Designing a minibinder against bacterial archease

A tryptophan on a β-strand was the landmark of this site on bacterial archease. A 67-residue minibinder paired its third strand with that strand and laid a helix over the indole ring. All structures and binding effects described here were computed, and none was measured.

Target sequence: MTAGFEILDHTADIGVRAWGRTPEEMFEHAVRALFHLMYDPATIAPRLAREVEVHAEGYEYLLVDLFNEILYLFDAEKLAFGDVTILELSPERARIRLVGEPFDPSRHEGRIYVKAATLHQLKVEKRDGLWMGEVYLDI

Starting binder: MKLKKLDIPLKVEGIESVFAVFDEDDVPVAAIVRFKGGPNPEVLKKLDKLLEEHPEEFKKAFKKFFQ

Structure prediction before any mutation:
């Protein structure tokens, strides 16, 4: 019983809400918010580019999968990004271009370490002509 | 784009801070919310109410999308 309580204590600590006139614009704003959370995107030079493609059933899962790919690129490949372009977006596929450079602690300041983007209360909806996305992050 | 901390009343238990990301025209395009103890339905309802009671910054953000 005690172990069950500890498992239930795993809640997301940070939420990101983003808005756009199109799904593409909302996705771009969400990704840029993630950059701002992890570091200062203005300090990241445009030295390399990476394309990321994810497949899922619906915008909600695409957004979480994109977030987790960006977190993976930071954790495993030590890459930080200052810019993003949405290349293709449908309810089943997202393809984006990320522009940045290797993260260098002597030149860049890390802000918040993000462990994962979660499915907790994940939402993408269109309301009154406005797309809104909401992703909760485990730190 | 730039990040700013929003000066909103944080009397809502479970919310530590709120930041907004602004575009080049000073329109908020995203919000980053730090929760104390994590988000849950009760805290999320309180956050929604807090944002409704301080609508001016968020009305400015939404004017662009409704005009």
């Amino acid at each position: 019983m005690t172990a069950g309580f500890e498992i239930l204590d795993h809640t997301a600590d940070i939420g990101v809400r983003a808005w756009g006139r199109t799904p593409e614009e909302m996705f771009e704003h969400a990704v840029r918010a993630l950059f701002h959370l992890m570091y200062d995107p203005a300090t990241i030079a445009p030295r390399l580019a990476r394309e990321v493609e994810v497949h899922a059933e619906g915008y909600e899962y695409l957004l979480v999968d994109l977030f987790n790919e960006i977190l993976y690129l930071f954790d495993a490949e030590k890459l930080a990004f200052g810019d993003v372009t949405i290349l293709e977006l449908s309810p089943e596929r997202a393809r984006i271009r990320l522009v940045g450079e290797p993260f260098d602690p002597s030149r860049h300041e890390g802000r918040i370490y993000v462990k994962a983007a979660t499915l907790h209360q994940l939402k993408v909806e269109k309301r009154d002509g406005l797309w809104m996305g909401e992703v909760y992050l485990d730190i | 784009m730039k990040l700013k901390k929003l000066d909103i009343p944080l009397k809502v238990e479970g919310i530590e801070s709120v930041f907004a990301v602004f575009d080049e025209d000073d329109v908020p395009v995203a919000a980053i919310v730090r929760f104390k103890g994590g988000p849950n339905p009760e805290v999320l309802k309180k956050l929604d109410k807090l944002l409704e009671e301080h609508p001016e910054e968020f009305k400015k953000a939404f004017k662009k999308f409704f005009q």

The binder's V29, A31, V33 and F35 made backbone hydrogen bonds with the target's W19, R17, G15 and D13, respectively. Each mutant was made from and compared with the reference, meaning the best design so far, initially the starting binder.

A30E, in the binder's third strand, made the modelled interaction much weaker. The alanine had rested against target A18, whereas the glutamate mutant could not be placed reliably on the target. A long, charged side chain probably fitted poorly in this confined spot.

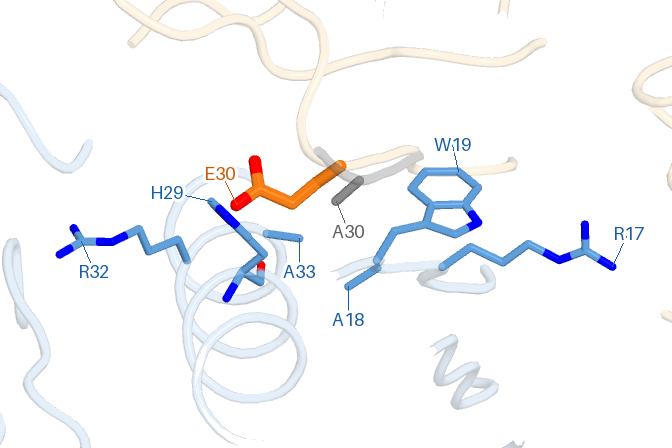
A30E near target A18, H29 and A33, with the old side chain gray, the new one orange and target residues blue. Only one of the repeated predictions is pictured each time, with dashes for its possible hydrogen bonds; the text follows the consensus of the predictions, so the two can differ.

F35E, farther along the strand, was disfavored by the calculation. Phenylalanine had lain against target I14 and Y136, and with glutamate no dependable binding arrangement emerged. Trading a ring for a charge presumably deprived those hydrophobic side chains of a partner.

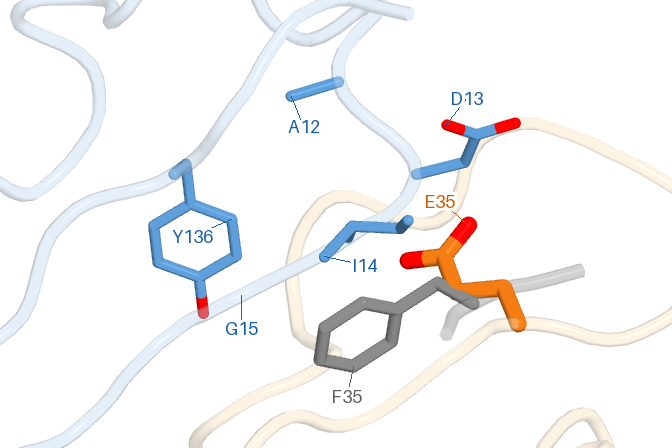
F35E beside target D13, I14 and Y136.

F65V, in the second helix, left predicted affinity about the same. The ring had touched target W19, G20, R21 and L130, while valine reached only L130. A new hydrogen bond from the backbone of binder P28 to target W19 may have offset the loss. The starting binder remained the reference.

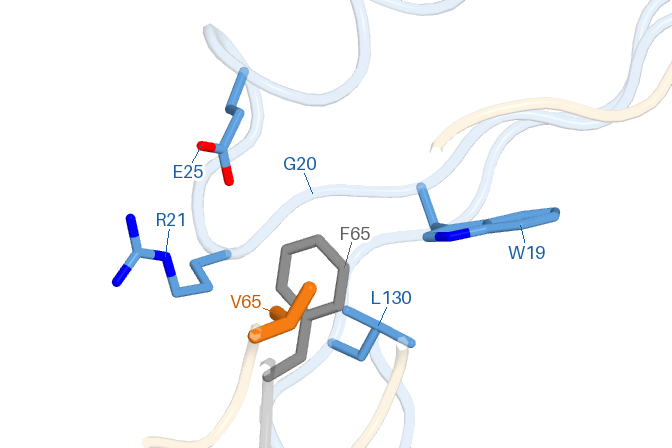
F65V with target W19, G20, R21 and L130.

With P39V, in the loop after the third strand, the modelled interface improved. Proline had touched target Y136 and made a backbone hydrogen bond to H120. Valine nestled against target A12, H120 and Y136 and formed a backbone hydrogen bond with A12. Unlike proline, valine has an amide hydrogen and no ring restraining its backbone, which may have let the loop settle better. This mutant became the reference.

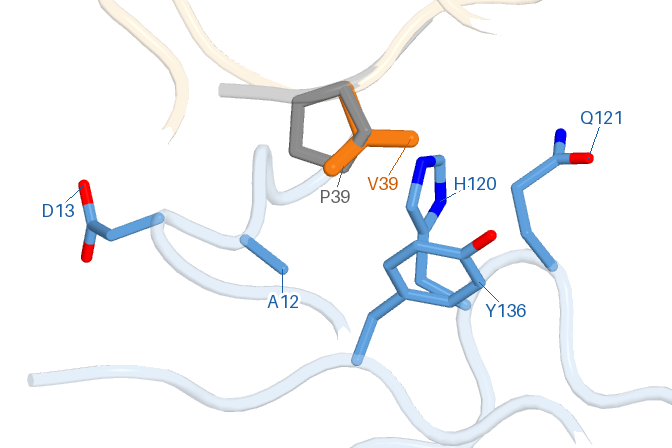
P39V among target A12, H120 and Y136.

L44S, in the first helix, was expected to reduce affinity. Leucine's contact with target Y136 gave way to a hydrogen bond with target E134. That bond apparently could not replace the nonpolar contact, even though binder F65 and F66 gained contacts elsewhere.

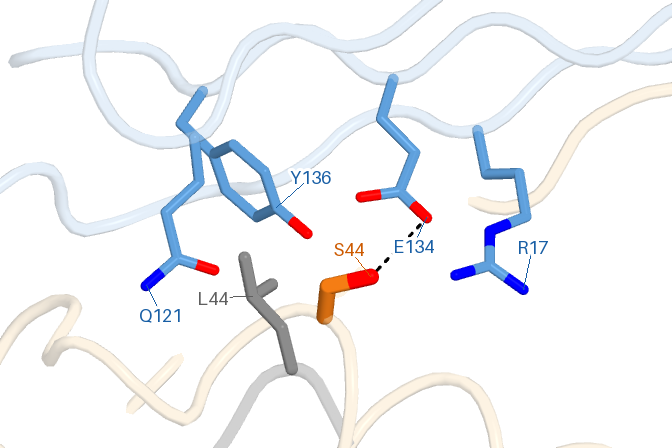
L44S near target E134 and Y136, with the old binder laid onto the new pose.

F65M made no appreciable difference to the calculation and was not kept. In this reference, phenylalanine leaned on target W19, and methionine touched both W19 and L130. A flexible hydrophobic chain seemed an adequate substitute in this setting.

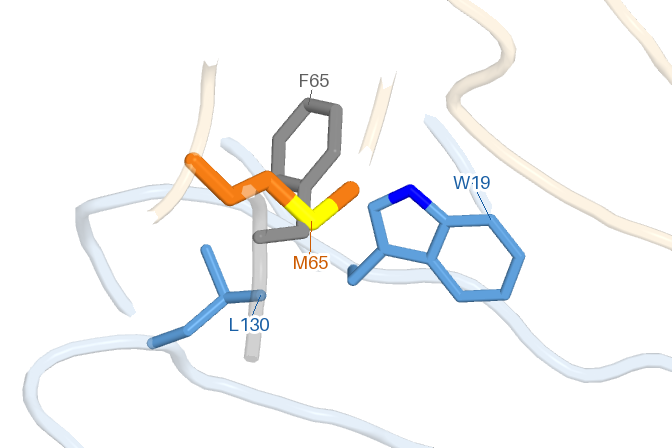
F65M beside target W19 and L130.

The modelled interface deteriorated sharply with A30Q. Alanine had fitted against target A18, but the glutamine mutant yielded no trustworthy placement. Since glutamine is neutral, charge alone was unlikely to explain the earlier glutamate result, and size or polarity was the more plausible cause.

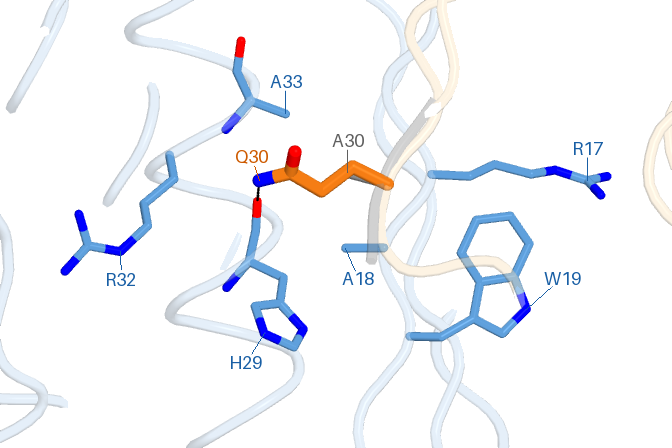
A30Q near target A18, H29 and A33.

A30L weakened the modelled interaction, though less severely. Leucine met target A33 instead of A18. Some contacts appeared elsewhere, but binder M1 lost target H29 and R32, and binder V21 lost A33. Together, the substitutions at position 30 suggested that bulk crowded the target helix and that polar bulk was tolerated least.

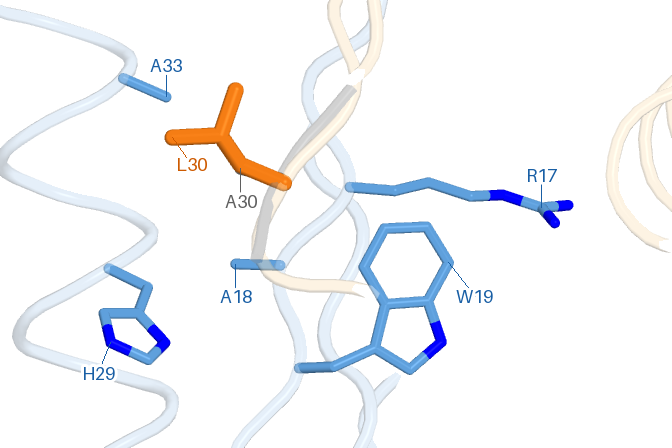
A30L with target A18, H29 and A33.

P28F, in the loop before the third strand, was essentially neutral in the calculation and was set aside. Proline had only grazed target W19, whereas phenylalanine lay against it. Contacts with target Q121 and R17 also appeared, but binder V21 lost target H36 and binder V39 lost its backbone bond to A12. Gains and losses may have cancelled.

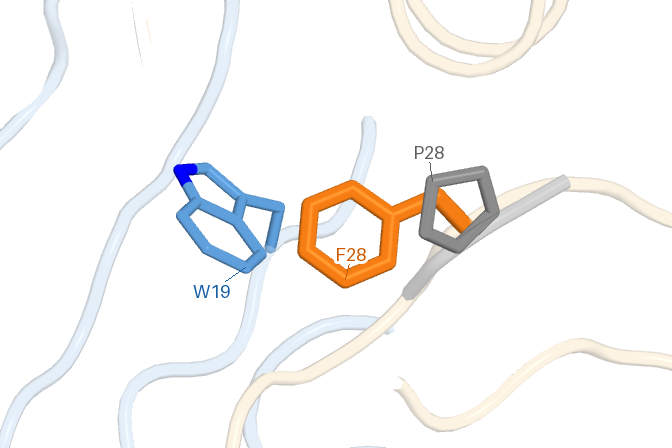
P28F next to target W19.

The calculation disfavored F35W. Tryptophan preserved the backbone bond to target D13 and the contacts with I14 and Y136, and also pressed against D13. These contacts did not explain the decline, although the larger ring may have fitted less comfortably.

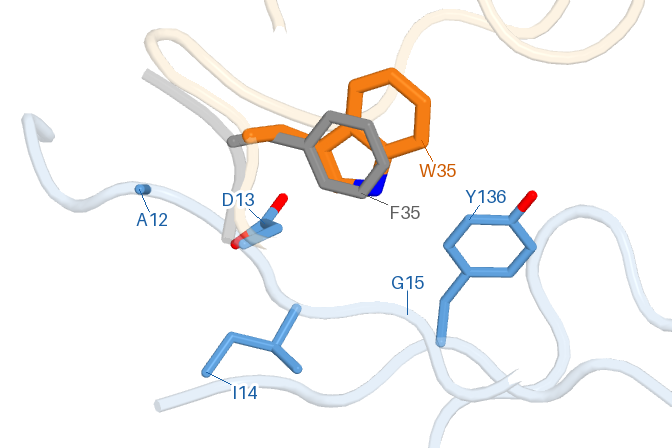
F35W beside target D13, I14 and Y136.

I32Y, in the third strand, was expected to reduce affinity. Isoleucine had sat against A33 and L37 of the target helix. Tyrosine kept L37 but exchanged A33 for I14 and V16 of the target strand. This nonpolar space between helix and strand probably suited a compact aliphatic group better than a long ring with a hydroxyl.

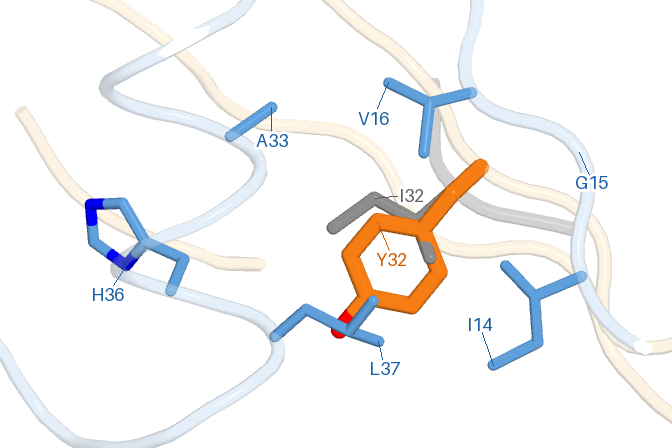
I32Y among target I14, V16, A33 and L37.

A31I, one position earlier, strengthened the modelled interaction and joined P39V in the reference. Isoleucine retained the backbone bond with target R17 and the contact with W19, and now also lay along R17. Binder P28 gained a backbone hydrogen bond to target W19, and binder F35 and P41 gained contacts with target D13 and Q121, respectively. Side chains alternate between the faces of a strand, so position 31 plausibly had room that position 30 lacked. Isoleucine's β-branching also generally suits strands.

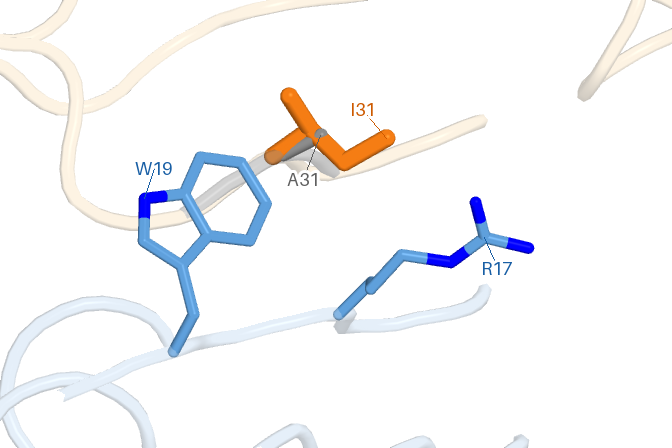
A31I with target R17 and W19.

F66R, in the loop after the second helix, was expected to enhance affinity. Phenylalanine had scarcely reached target D128, whereas arginine formed a salt bridge with it and rested against L130. Binder A61 also gained target W19, and binder F65 gained E25 and H29. Arginine's charged tip and aliphatic stem seemed well matched to a carboxylate beside a leucine. The mutation was carried into the reference.

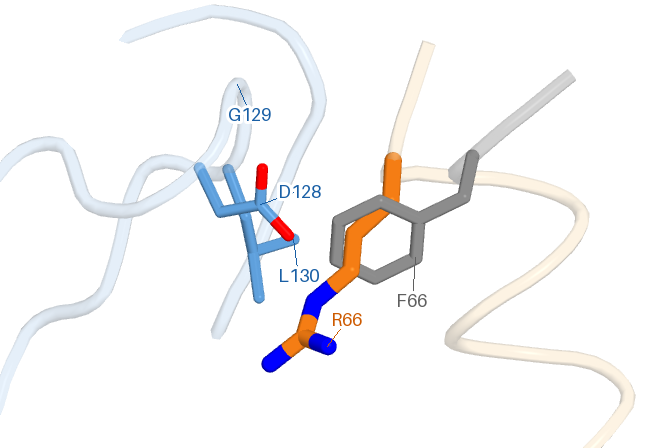
F66R near target D128, G129 and L130.

On that background, F65L made the modelled interface deteriorate. The ring had spanned target W19, G20, R21, E25, H29 and L130, and leucine kept only L130. Binder P28 and A61 also lost their hold on target W19, although binder F62 gained contact with it. Valine and methionine had been tolerated in earlier references, so the ring may have mattered more once it reached the target helix, but differences among the substitutes could not be excluded.

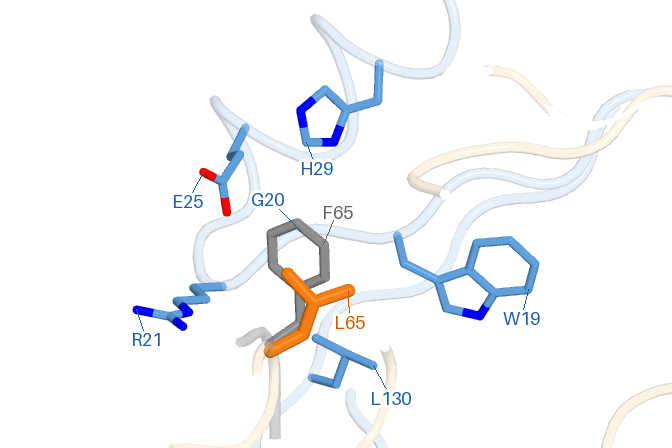
F65L among target W19, E25, H29 and L130.

The modelled interaction got weaker with V39L. Leucine still touched target H120 and Y136, but the backbone hydrogen bond that valine made to H120 in this reference was lost. The longer side chain may have nudged the loop out of position.

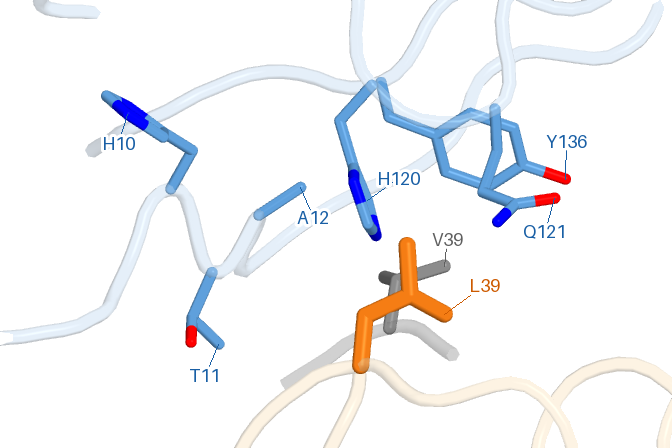
V39L near target A12, H120 and Y136.

L44K was disfavored by the calculation. Leucine had contacted target Q121 and Y136. Lysine kept Y136, hydrogen-bonded to Q121 and formed a salt bridge with E134, but it also approached the positive charge of target K123, and binder V39 no longer nestled against H120. Repulsion may have contributed, and, as with serine, new polar bonds seemed a poor exchange for leucine's hydrophobic fit.

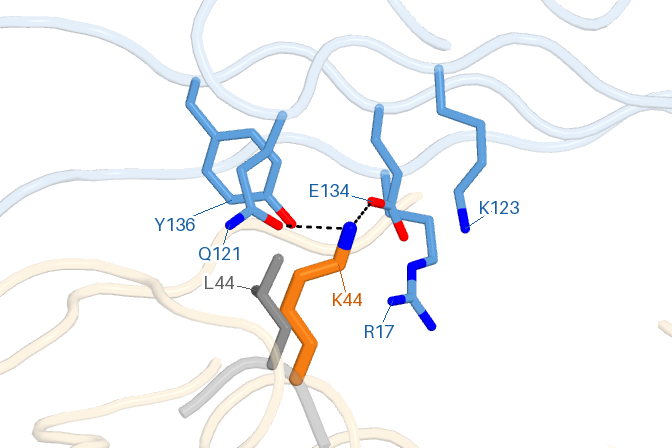
L44K with target Q121, K123, E134 and Y136.

D48N, in the first helix, left the modelled interaction about as strong as before, and the reference kept aspartate. The salt bridge with target R17 became a hydrogen bond, suggesting that a neutral polar partner was sufficient there.

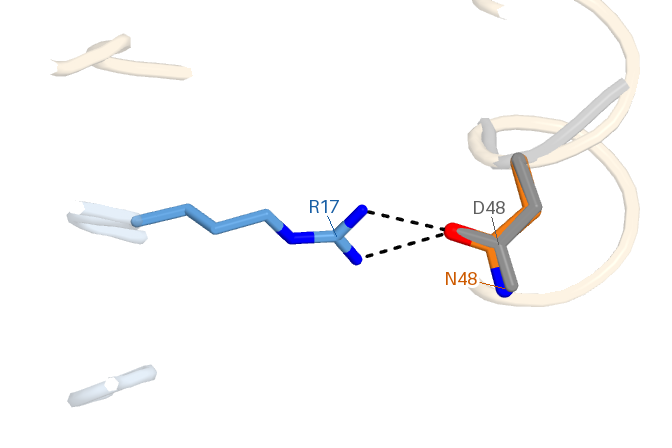
D48N beside target R17.

R66M was expected to reduce affinity. Methionine touched target D128 but lost arginine's salt bridge and its contact with L130. Binder A61 also lost target W19, and binder F65 lost E25. Because methionine is also long and flexible, the result pointed to charge as the likely source of arginine's advantage.

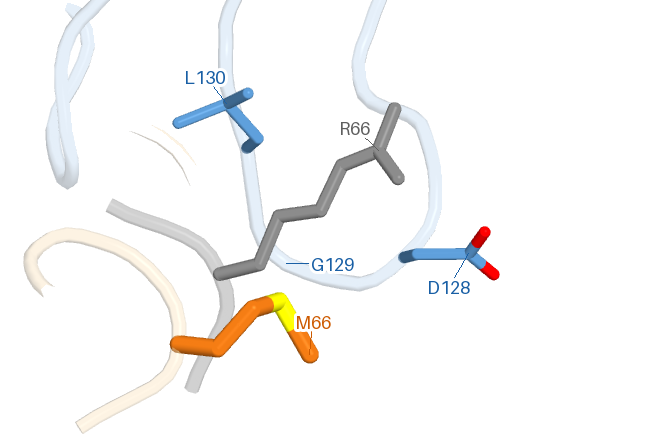
R66M near target D128 and L130.

The best design overall combined A31I, P39V and F66R, and its confidently modelled interface was much improved over the start.

Final binder: MKLKKLDIPLKVEGIESVFAVFDEDDVPVAIIVRFKGGVNPEVLKKLDKLLEEHPEEFKKAFKKFRQ

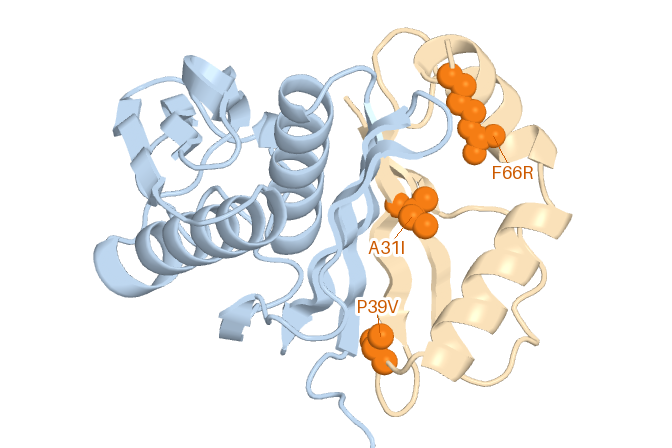
The final complex, with the target pale blue, the binder pale orange and the side chains changed by A31I, P39V and F66R as orange spheres.

The predictions favored a binder that paired its strand with the target backbone from D13 to W19 and carried closely fitted nonpolar side chains along it. That meant a small alanine at binder position 30 against target A18, isoleucine at 31 against R17 and W19, isoleucine at 32 against A33 and L37, and phenylalanine at 35 against I14 and Y136.

Around that strand, they favored valine at binder position 39 and leucine at 44 beside target Y136, a hydrogen-bonding partner at 48 for target R17, and a positive arginine at 66 for target D128. Phenylalanine at 65 was preferred to leucine in the final setting, while an aromatic ring at 28 brought no predicted benefit. The changes to avoid, by these calculations, were added bulk at 30, especially polar bulk, larger side chains at 32, 35 and 39, polar replacements at 35 and 44, and loss of the charge at 66.